A tyrosine on the first helix of the target, an ester cyclase, sits at the centre of the site covered by this 89-residue minibinder. All structures and binding effects described here are computed, and none has been measured.

Target sequence: MGHEKVIELYRRKMTPELYNQIRQEWKTHSIAEDNRDIPGLMSTLTDDCVYEMVQTGHKWHGKAGATQFYTELLTAFPDIHFDLQYIVIGPQGVYEEAHVTGTHQGEWLGNPPTGNPIEFNVTILFPWDMEKQKFQGERIFFDAPEMLSR

Starting binder: MFEEFKRLMSQGDESPEEKVKRFKKKLRKRTRAALKSLLEGLGKEAQESLSEEERKEVEELKEEAAEKYAEFTVEMFEEELEEYLKENR

Co-folded model of the target and the binder:
């Protein structure tokens, strides 16, 4: 990215039009997620998107990778629920905090299912692509040690 | 934010004007912190390659950007806040 790219990123202007555009795309993404609508989720992403669990280093590349991420997540936690706690929109994208509940019913990141309830908080960063007007993926941070295992 | 606003407005004995003032202060502070986290998280890899002088410049820009975006966020909700005051006076 380099110095010039960081400066461009930090000096990006926010307008009501851009704010609403990003907010609407995030809302489309959130509704698709609630509905388990993977094609709808992919419609909000760039072709070269990256999903990353930052603390473990796991990455999923492109829409095929993002599809795999959601397929694995929903298989492991079929009843997963994201209770939105806070959202902030900048011209760089979206900052989201959510409280997550579910039941660990399938393999996740090499960990066999425990059958136990899960409950934790997540922070998610959605980078915004100004040219393509889509999200470049998600950078995901968990506050649950068991979700961080490899 | 919408749910957090409703929760805040249902609490306490404060006047509607005092509740709105408290909400705006809380919104500004929390939004500024979240925007700093967004900027840090999206620029982290590039920031590792910066000189000490470049890093100082970037840090100053981050603080300025977060403050400006937080004020913008409060402004975007101004219409909703004014509606609350009209309905609760």
């Amino acid at each position: 990215m380099g110095h010039e790219k960081v400066i461009e990123l930090y000096r990006r202007k926010m307008t009501p039009e851009l704010y609403n555009q990003i907010r609407q795309e995030w809302k489309t993404h959130s509704i698709a997620e609630d509905n388990r609508d993977i094609p709808g989720l992919m419609s909000t992403l760039t072709d070269d998107c990256v999903y990353e669990m930052v603390q473990t280093g796991h990455k999923w590349h492109g829409k095929a990778g993002a599809t795999q991420f959601y397929t694995e997540l929903l298989t492991a936690f079929p009843d997963i629920h994201f209770d939105l706690q806070y959202i902030v929109i900048g011209p760089q994208g979206v900052y989201e905090e959510a409280h997550v509940t579910g039941t660990h019913q399938g393999e996740w990141l090499g960990n066999p299912p425990t059958g136990n309830p899960i409950e934790f908080n997540v922070t998610i960063l959605f980078p915004w692509d100004m040219e393509k007007q889509k999200f470049q993926g998600e950078r995901i941070f968990f506050d649950a040690p068991e979700m961080l295992s490899r | 934010m919408f749910e957090e606003f409703k929760r805040l407005m249902s609490q306490g004995d404060e006047s509607p004007e005092e509740k709105v003032k408290r909400f705006k202060k809380k919104l500004r502070k929390r939004t500024r912190a979240a925007l700093k986290s967004l900027l840090e998280g999206l620029g982290k890899e590039a920031q590792e390659s910066l000189s000490e002088e470049e890093r100082k410049e970037v840090e100053e820009l981050k603080e300025e950007a977060a403050e400006k975006y937080a004020e913008f966020t409060v402004e975007m909700f101004e219409e909703e806040l004014e509606e609350y005051l009209k309905e609760n006076r």

That tyrosine, Y10, is contacted by both helix 2 and helix 3 of the binder. Helix 2 also crosses the target's sheet, while helix 3 follows its N-terminal helices. Each mutant is built on and compared with the incumbent, the best design up to that point. Edits always refer to binder positions.

## Mutant 1: G43D+E54L

The G43D+E54L mutant is predicted to bind far less strongly than the starting design. G43 in helix 2 grazes target V6 and L9, and E54 in helix 3 rests against target H3. The mutant cannot be placed reliably on the target. A carboxylate beside those aliphatic residues may be costly, but the edits are not separated here. Neither is kept.

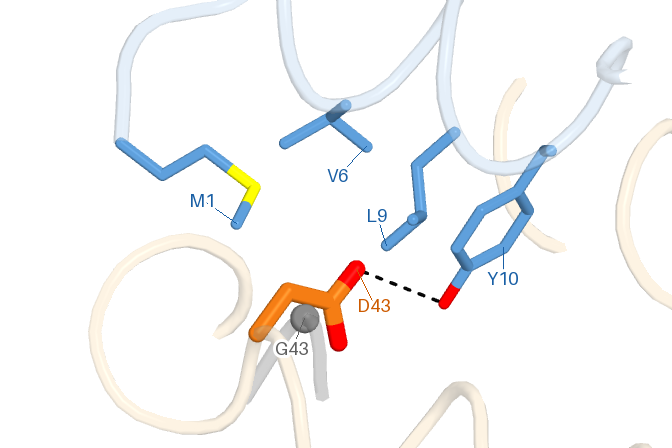
G43D, with the old side chain gray, the new one orange, and target M1, V6, L9 and Y10 blue. In every panel, a dashed line is a polar contact in that particular model; the text counts only contacts that most of the models share.

## Mutant 2: L42F+F72Y

As for L42F+F72Y, modelled binding is much looser. L42 in helix 2 lies against target Q92 and P127, and F72 in helix 3 covers target M14, T15, P16 and Y19. Both edits add bulk, which either site might refuse, but no trustworthy complex emerges to show this. The starting design stands.

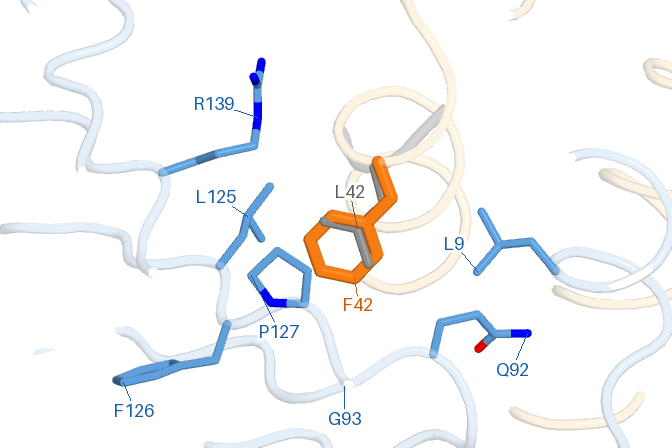
L42F with target L9, Q92, L125 and P127.

## Mutant 3: A34Q

A34Q is expected to render the binder less potent. In helix 2, A34 fits against target V88 and Y95, whereas glutamine touches only V88. Binder T31 and L35 leave target V88, and T31 loses a hydrogen bond to target Y86, although binder Y69 gains contact with target V88 and I89. The longer side chain may unseat helix 2. Alanine stays.

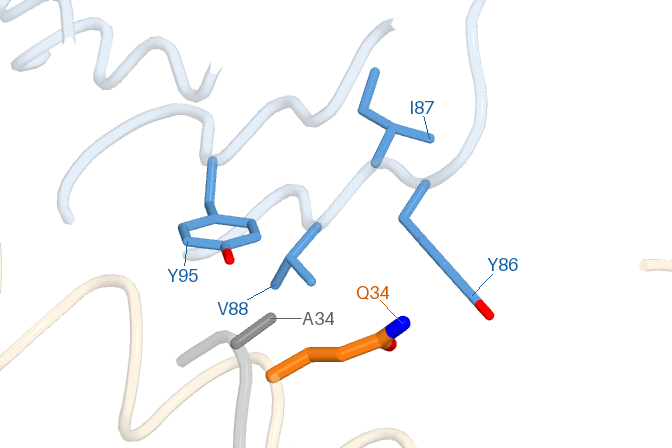
A34Q beside target Y86, V88 and Y95.

## Mutant 4: L38F

Compared with the incumbent, the binder carrying L38F shows a predicted loss of affinity. L38 in helix 2 meets target L125, a simple aliphatic pairing. A rigid ring may fit less well, although the mutant's placement is too uncertain to tell. Leucine is retained.

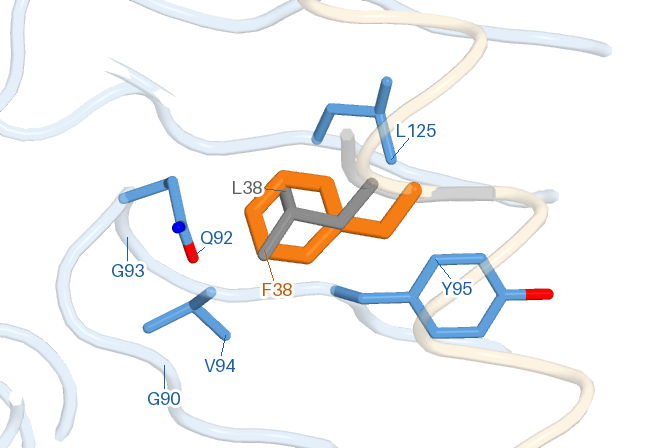
L38F with target Q92, G93, Y95 and L125.

## Mutant 5: A65Q+V74I

After A65Q+V74I, the binder is expected to bind tighter. In helix 3, A65 scarcely reaches target Y10, while glutamine lies against it and hydrogen-bonds to its backbone. Binder E45 also gains a salt bridge to target R139. Position 74 has no lasting target contact before or after, so Q65 is the likelier contributor, though it is not isolated. Both edits are carried forward.

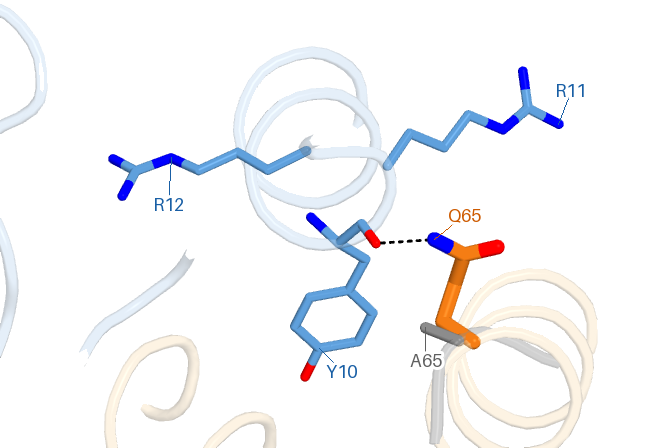
A65Q alongside target Y10, R11 and R12.

## Mutant 6: T31Y

In terms of predicted binding, T31Y is a step backward. T31 in helix 2 hydrogen-bonds to target Y86 through both backbone and side chain. Tyrosine keeps contact with target V88 but bonds to target Q92 instead, and the binder shifts, breaking the salt bridge from its R30 to target E97. The ring seems too large for the original arrangement, and the edit is dropped.

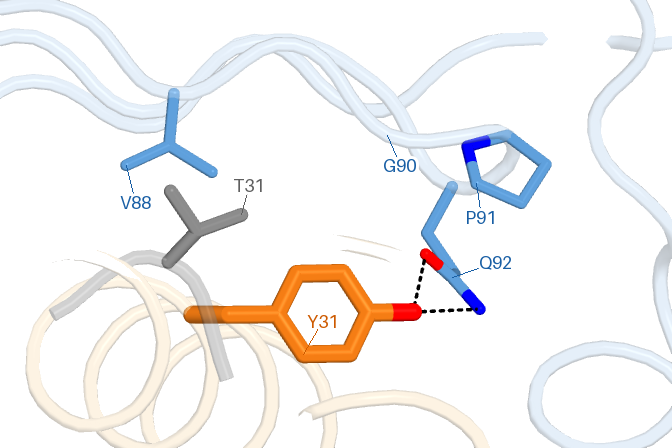
T31Y, with the old binder laid onto the new pose, near target V88, P91 and Q92.

## Mutant 7: E54L

The E54L mutant is computed to bind far less strongly. E54 normally lies against target H3, and leucine leaves no dependable binding mode. This single edit could therefore account for the result of mutant 1, although G43D may also have contributed. A polar or acidic partner may suit the histidine better. Glutamate stays.

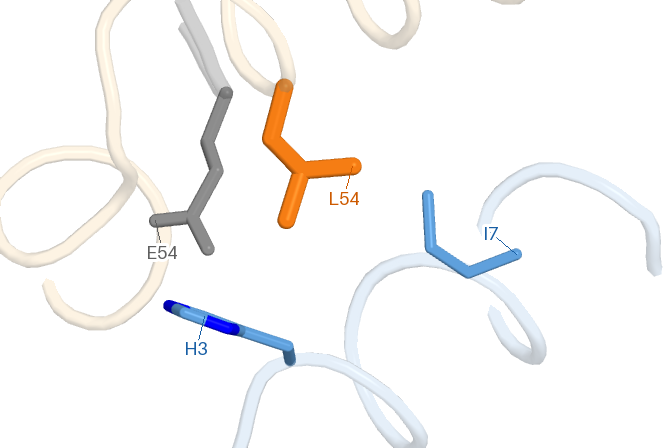
E54L next to target H3 and I7.

## Mutant 8: G41D

With G41D, the binder is predicted to hold the target more tightly. G41 in helix 2 offers target R139 only a backbone hydrogen bond. Aspartate lies against target L125 and R139 and forms a salt bridge to the arginine, replacing the one from binder E45. Position 41 appears to combine charge pairing with useful packing. This mutant becomes the incumbent.

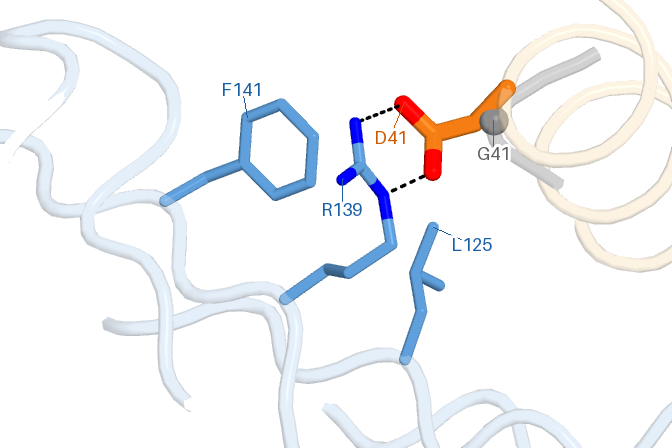
G41D with target L125, R139 and F141.

## Mutant 9: L35W+A46S

L35W+A46S renders the binder much less potent in prediction. Both positions are in helix 2. L35 touches target V88, while tryptophan spreads from V88 through Q92. Serine keeps the contact of A46 with target G2 and adds target V6. Binder S37 leaves target Y95, but the mostly broader contacts do not explain so large a loss. Both edits are discarded.

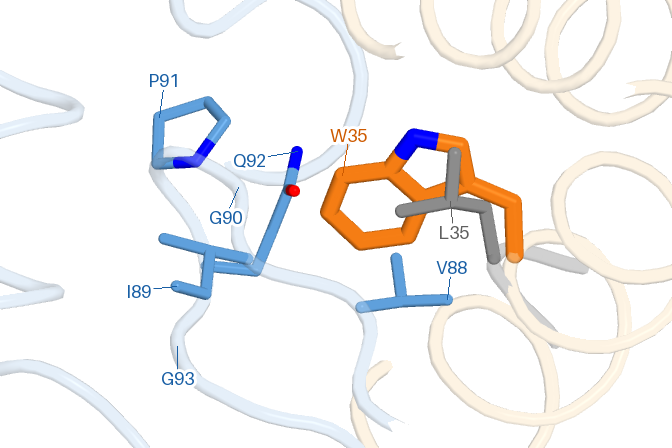
L35W along target V88 through G93.

## Mutant 10: E57W+T73I

Relative to the incumbent, E57W+T73I shows a large loss of computed affinity. In helix 3, E57 hydrogen-bonds to target H3, and T73 only brushes target I89. The mutant has no convincing placement. Removing the histidine's hydrogen-bond acceptor is a plausible cause, but T73I cannot be excluded. The incumbent is unchanged.

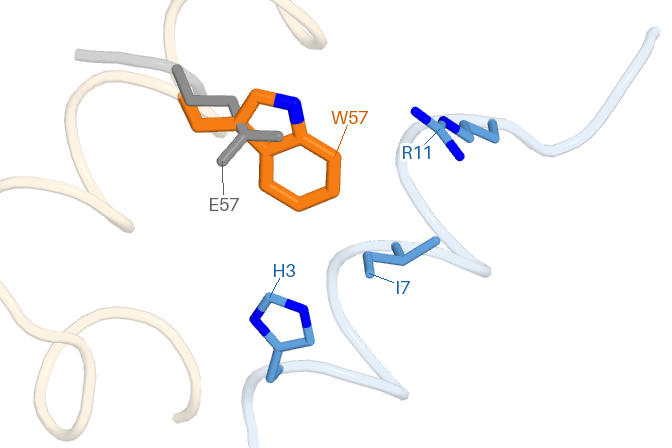
E57W near target H3, I7 and R11.

## Mutant 11: S37V+Q65W

After S37V+Q65W, the binder is predicted to bind more loosely. Position 37 in helix 2 still touches target Y95. W65 preserves the bond to the backbone of target Y10 and reaches target P91 and Q92, but binder Y69 loses its hydrogen bonds to target Y10 and Q92. The indole may crowd Y69, one turn away, though valine could also matter. Neither edit is adopted.

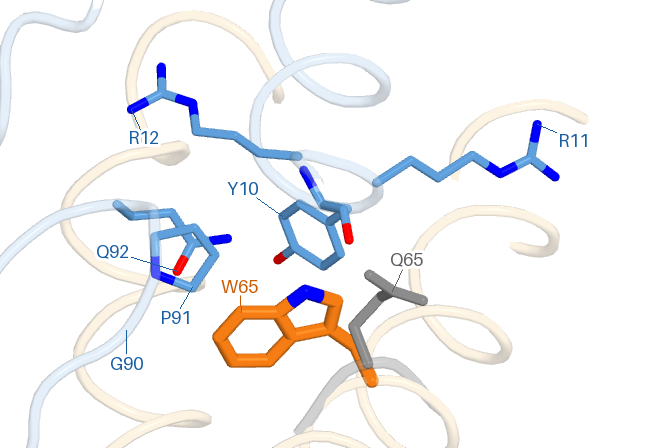
Q65W with target Y10, P91 and Q92.

## Mutant 12: A34L+D41G

For modelled binding, A34L+D41G is a large step backward. L34 adds target Y86 to alanine's contacts with target V88 and Y95, while G41 trades the salt bridge to target R139 for a backbone hydrogen bond. Between them, binder L38 moves from target Q92 and L125 to Y95. Lost charge pairing and altered packing could each contribute. The pair is rejected.

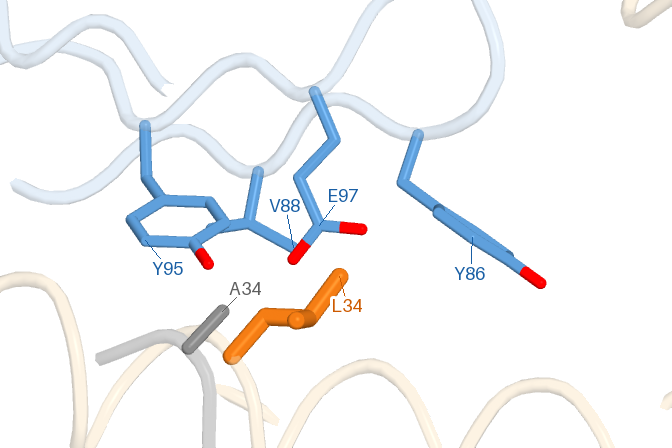
A34L beside target Y86, V88, Y95 and E97.

## Mutant 13: R30Y+F72Y

The R30Y+F72Y mutant is expected to bind much less strongly. R30 in helix 2 lies on target Y86 and pairs with target E97, while F72 occupies the patch around target P16 and Y19. No reliable complex results. Both mutants containing F72Y fare badly, suggesting that the hydroxyl is unwelcome, but each carries another edit. The incumbent stands.

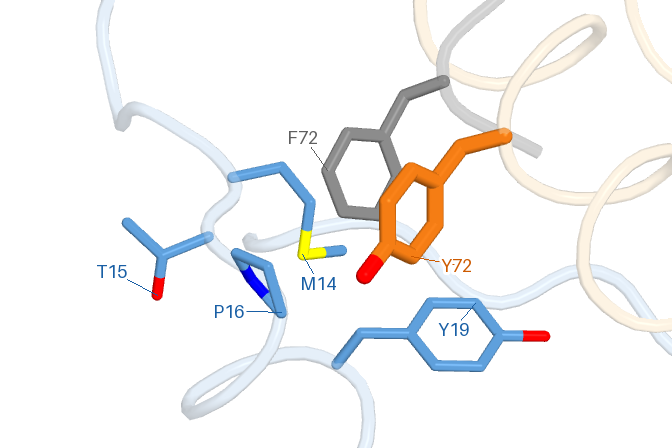
F72Y with target M14, T15, P16 and Y19.

## Mutant 14: V58I+E79K

As for V58I+E79K, predicted binding is tighter. In helix 3, isoleucine keeps valine's contacts with target V6 and Y10 and extends to target H3 and I7, apparently filling spare room. Position 79 makes no persistent target contact as either residue, but neighbouring binder E80 gains a salt bridge to target R23. Either edit may help, and both enter the incumbent.

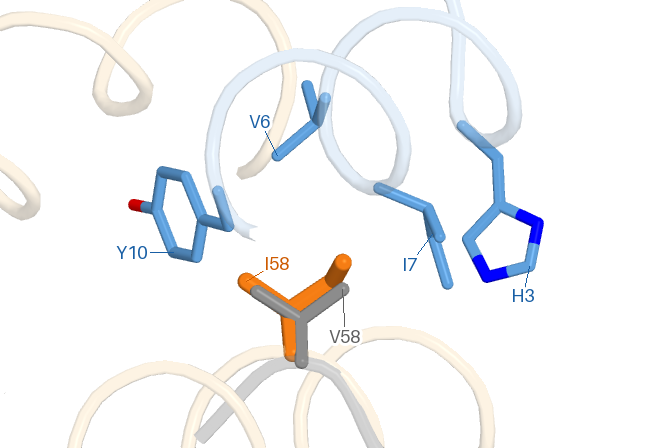
V58I among target H3, V6, I7 and Y10.

## Mutant 15: E80A

E80A is computed to make the binder less potent. Alanine gives up the salt bridge from helix 3 to target R23 and finds no lasting contact in exchange. With no other contacts changing, the charge pair appears to contribute directly. E80 is kept.

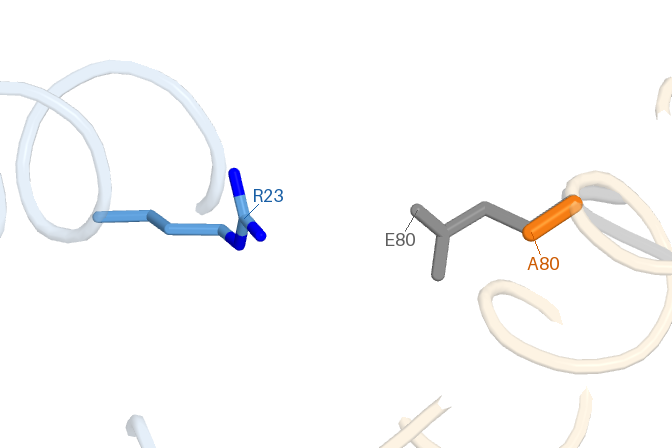
E80A and target R23.

## Mutant 16: A46R+E80Y

Against the incumbent, the binder carrying A46R+E80Y shows lower predicted affinity. A46 touches target M1, whereas arginine meets target K5 and V6, bringing like charges together. Y80 loses the salt bridge to target R23, and binder L42 leaves target L9. Given the E80A result, the missing bridge might suffice, so the effect of A46R is uncertain. Neither edit is retained.

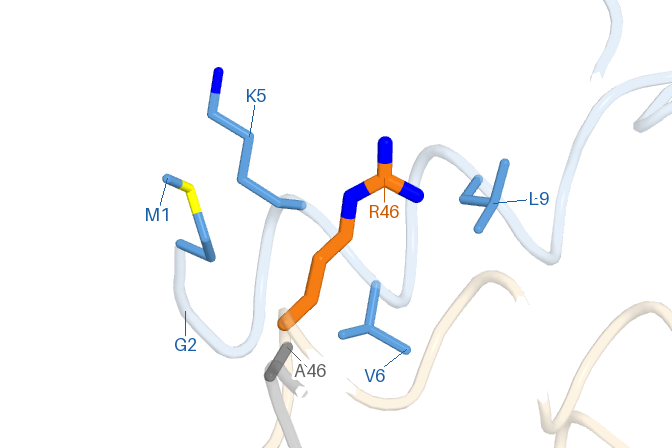
A46R near target M1, K5 and V6.

## Mutant 17: D41G

After D41G alone, the binder is expected to bind far more loosely. Glycine gives up the packing against target L125 and R139 and the salt bridge to the latter, leaving a backbone hydrogen bond. Binder E45 pairs with target R139 again, but seems a poor substitute. This reversion could explain mutant 12 without any harm from A34L. Aspartate stays.

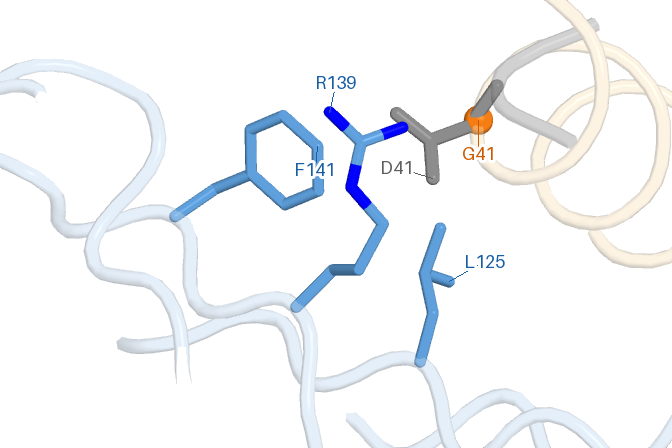
D41G with target L125, R139 and F141.

## The final design

The best design overall is mutant 14, which carries G41D+V58I+A65Q+V74I+E79K and is predicted to bind far better than the starting binder.

Final binder: MFEEFKRLMSQGDESPEEKVKRFKKKLRKRTRAALKSLLEDLGKEAQESLSEEERKEIEELKEEQAEKYAEFTIEMFEKELEEYLKENR

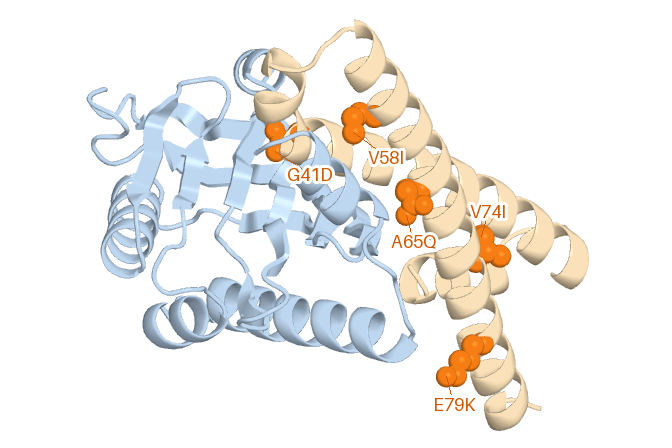
The final complex, with the target pale blue, the binder pale orange, and side chains that differ from the start as orange spheres.

## What the target wants

The predictions favor a binder that surrounds target Y10 with aliphatic side chains (L39, I58, L61) and supplies hydrogen bonds to it (Q47, Q65, Y69). Binder F72 and M76 provide nonpolar cover for target P16 and Y19. Along the target's sheet, they favor the small T31 and A34, with leucine at 38 and further packing from L35 and L42.

Around this core, they favor acidic residues: binder D41 for target R139, binder E80 for target R23, and binder E54 and E57 for target H3. Single edits support positions 41, 54 and 80, with the largest predicted losses at 41 and 54.

The changes to avoid are removing those carboxylates and placing bulkier side chains against the sheet, as in T31Y, A34Q and L38F. Every mutant with a new aromatic residue is predicted to bind worse, even where contacts broaden, although most of these carry a second edit that may share the blame.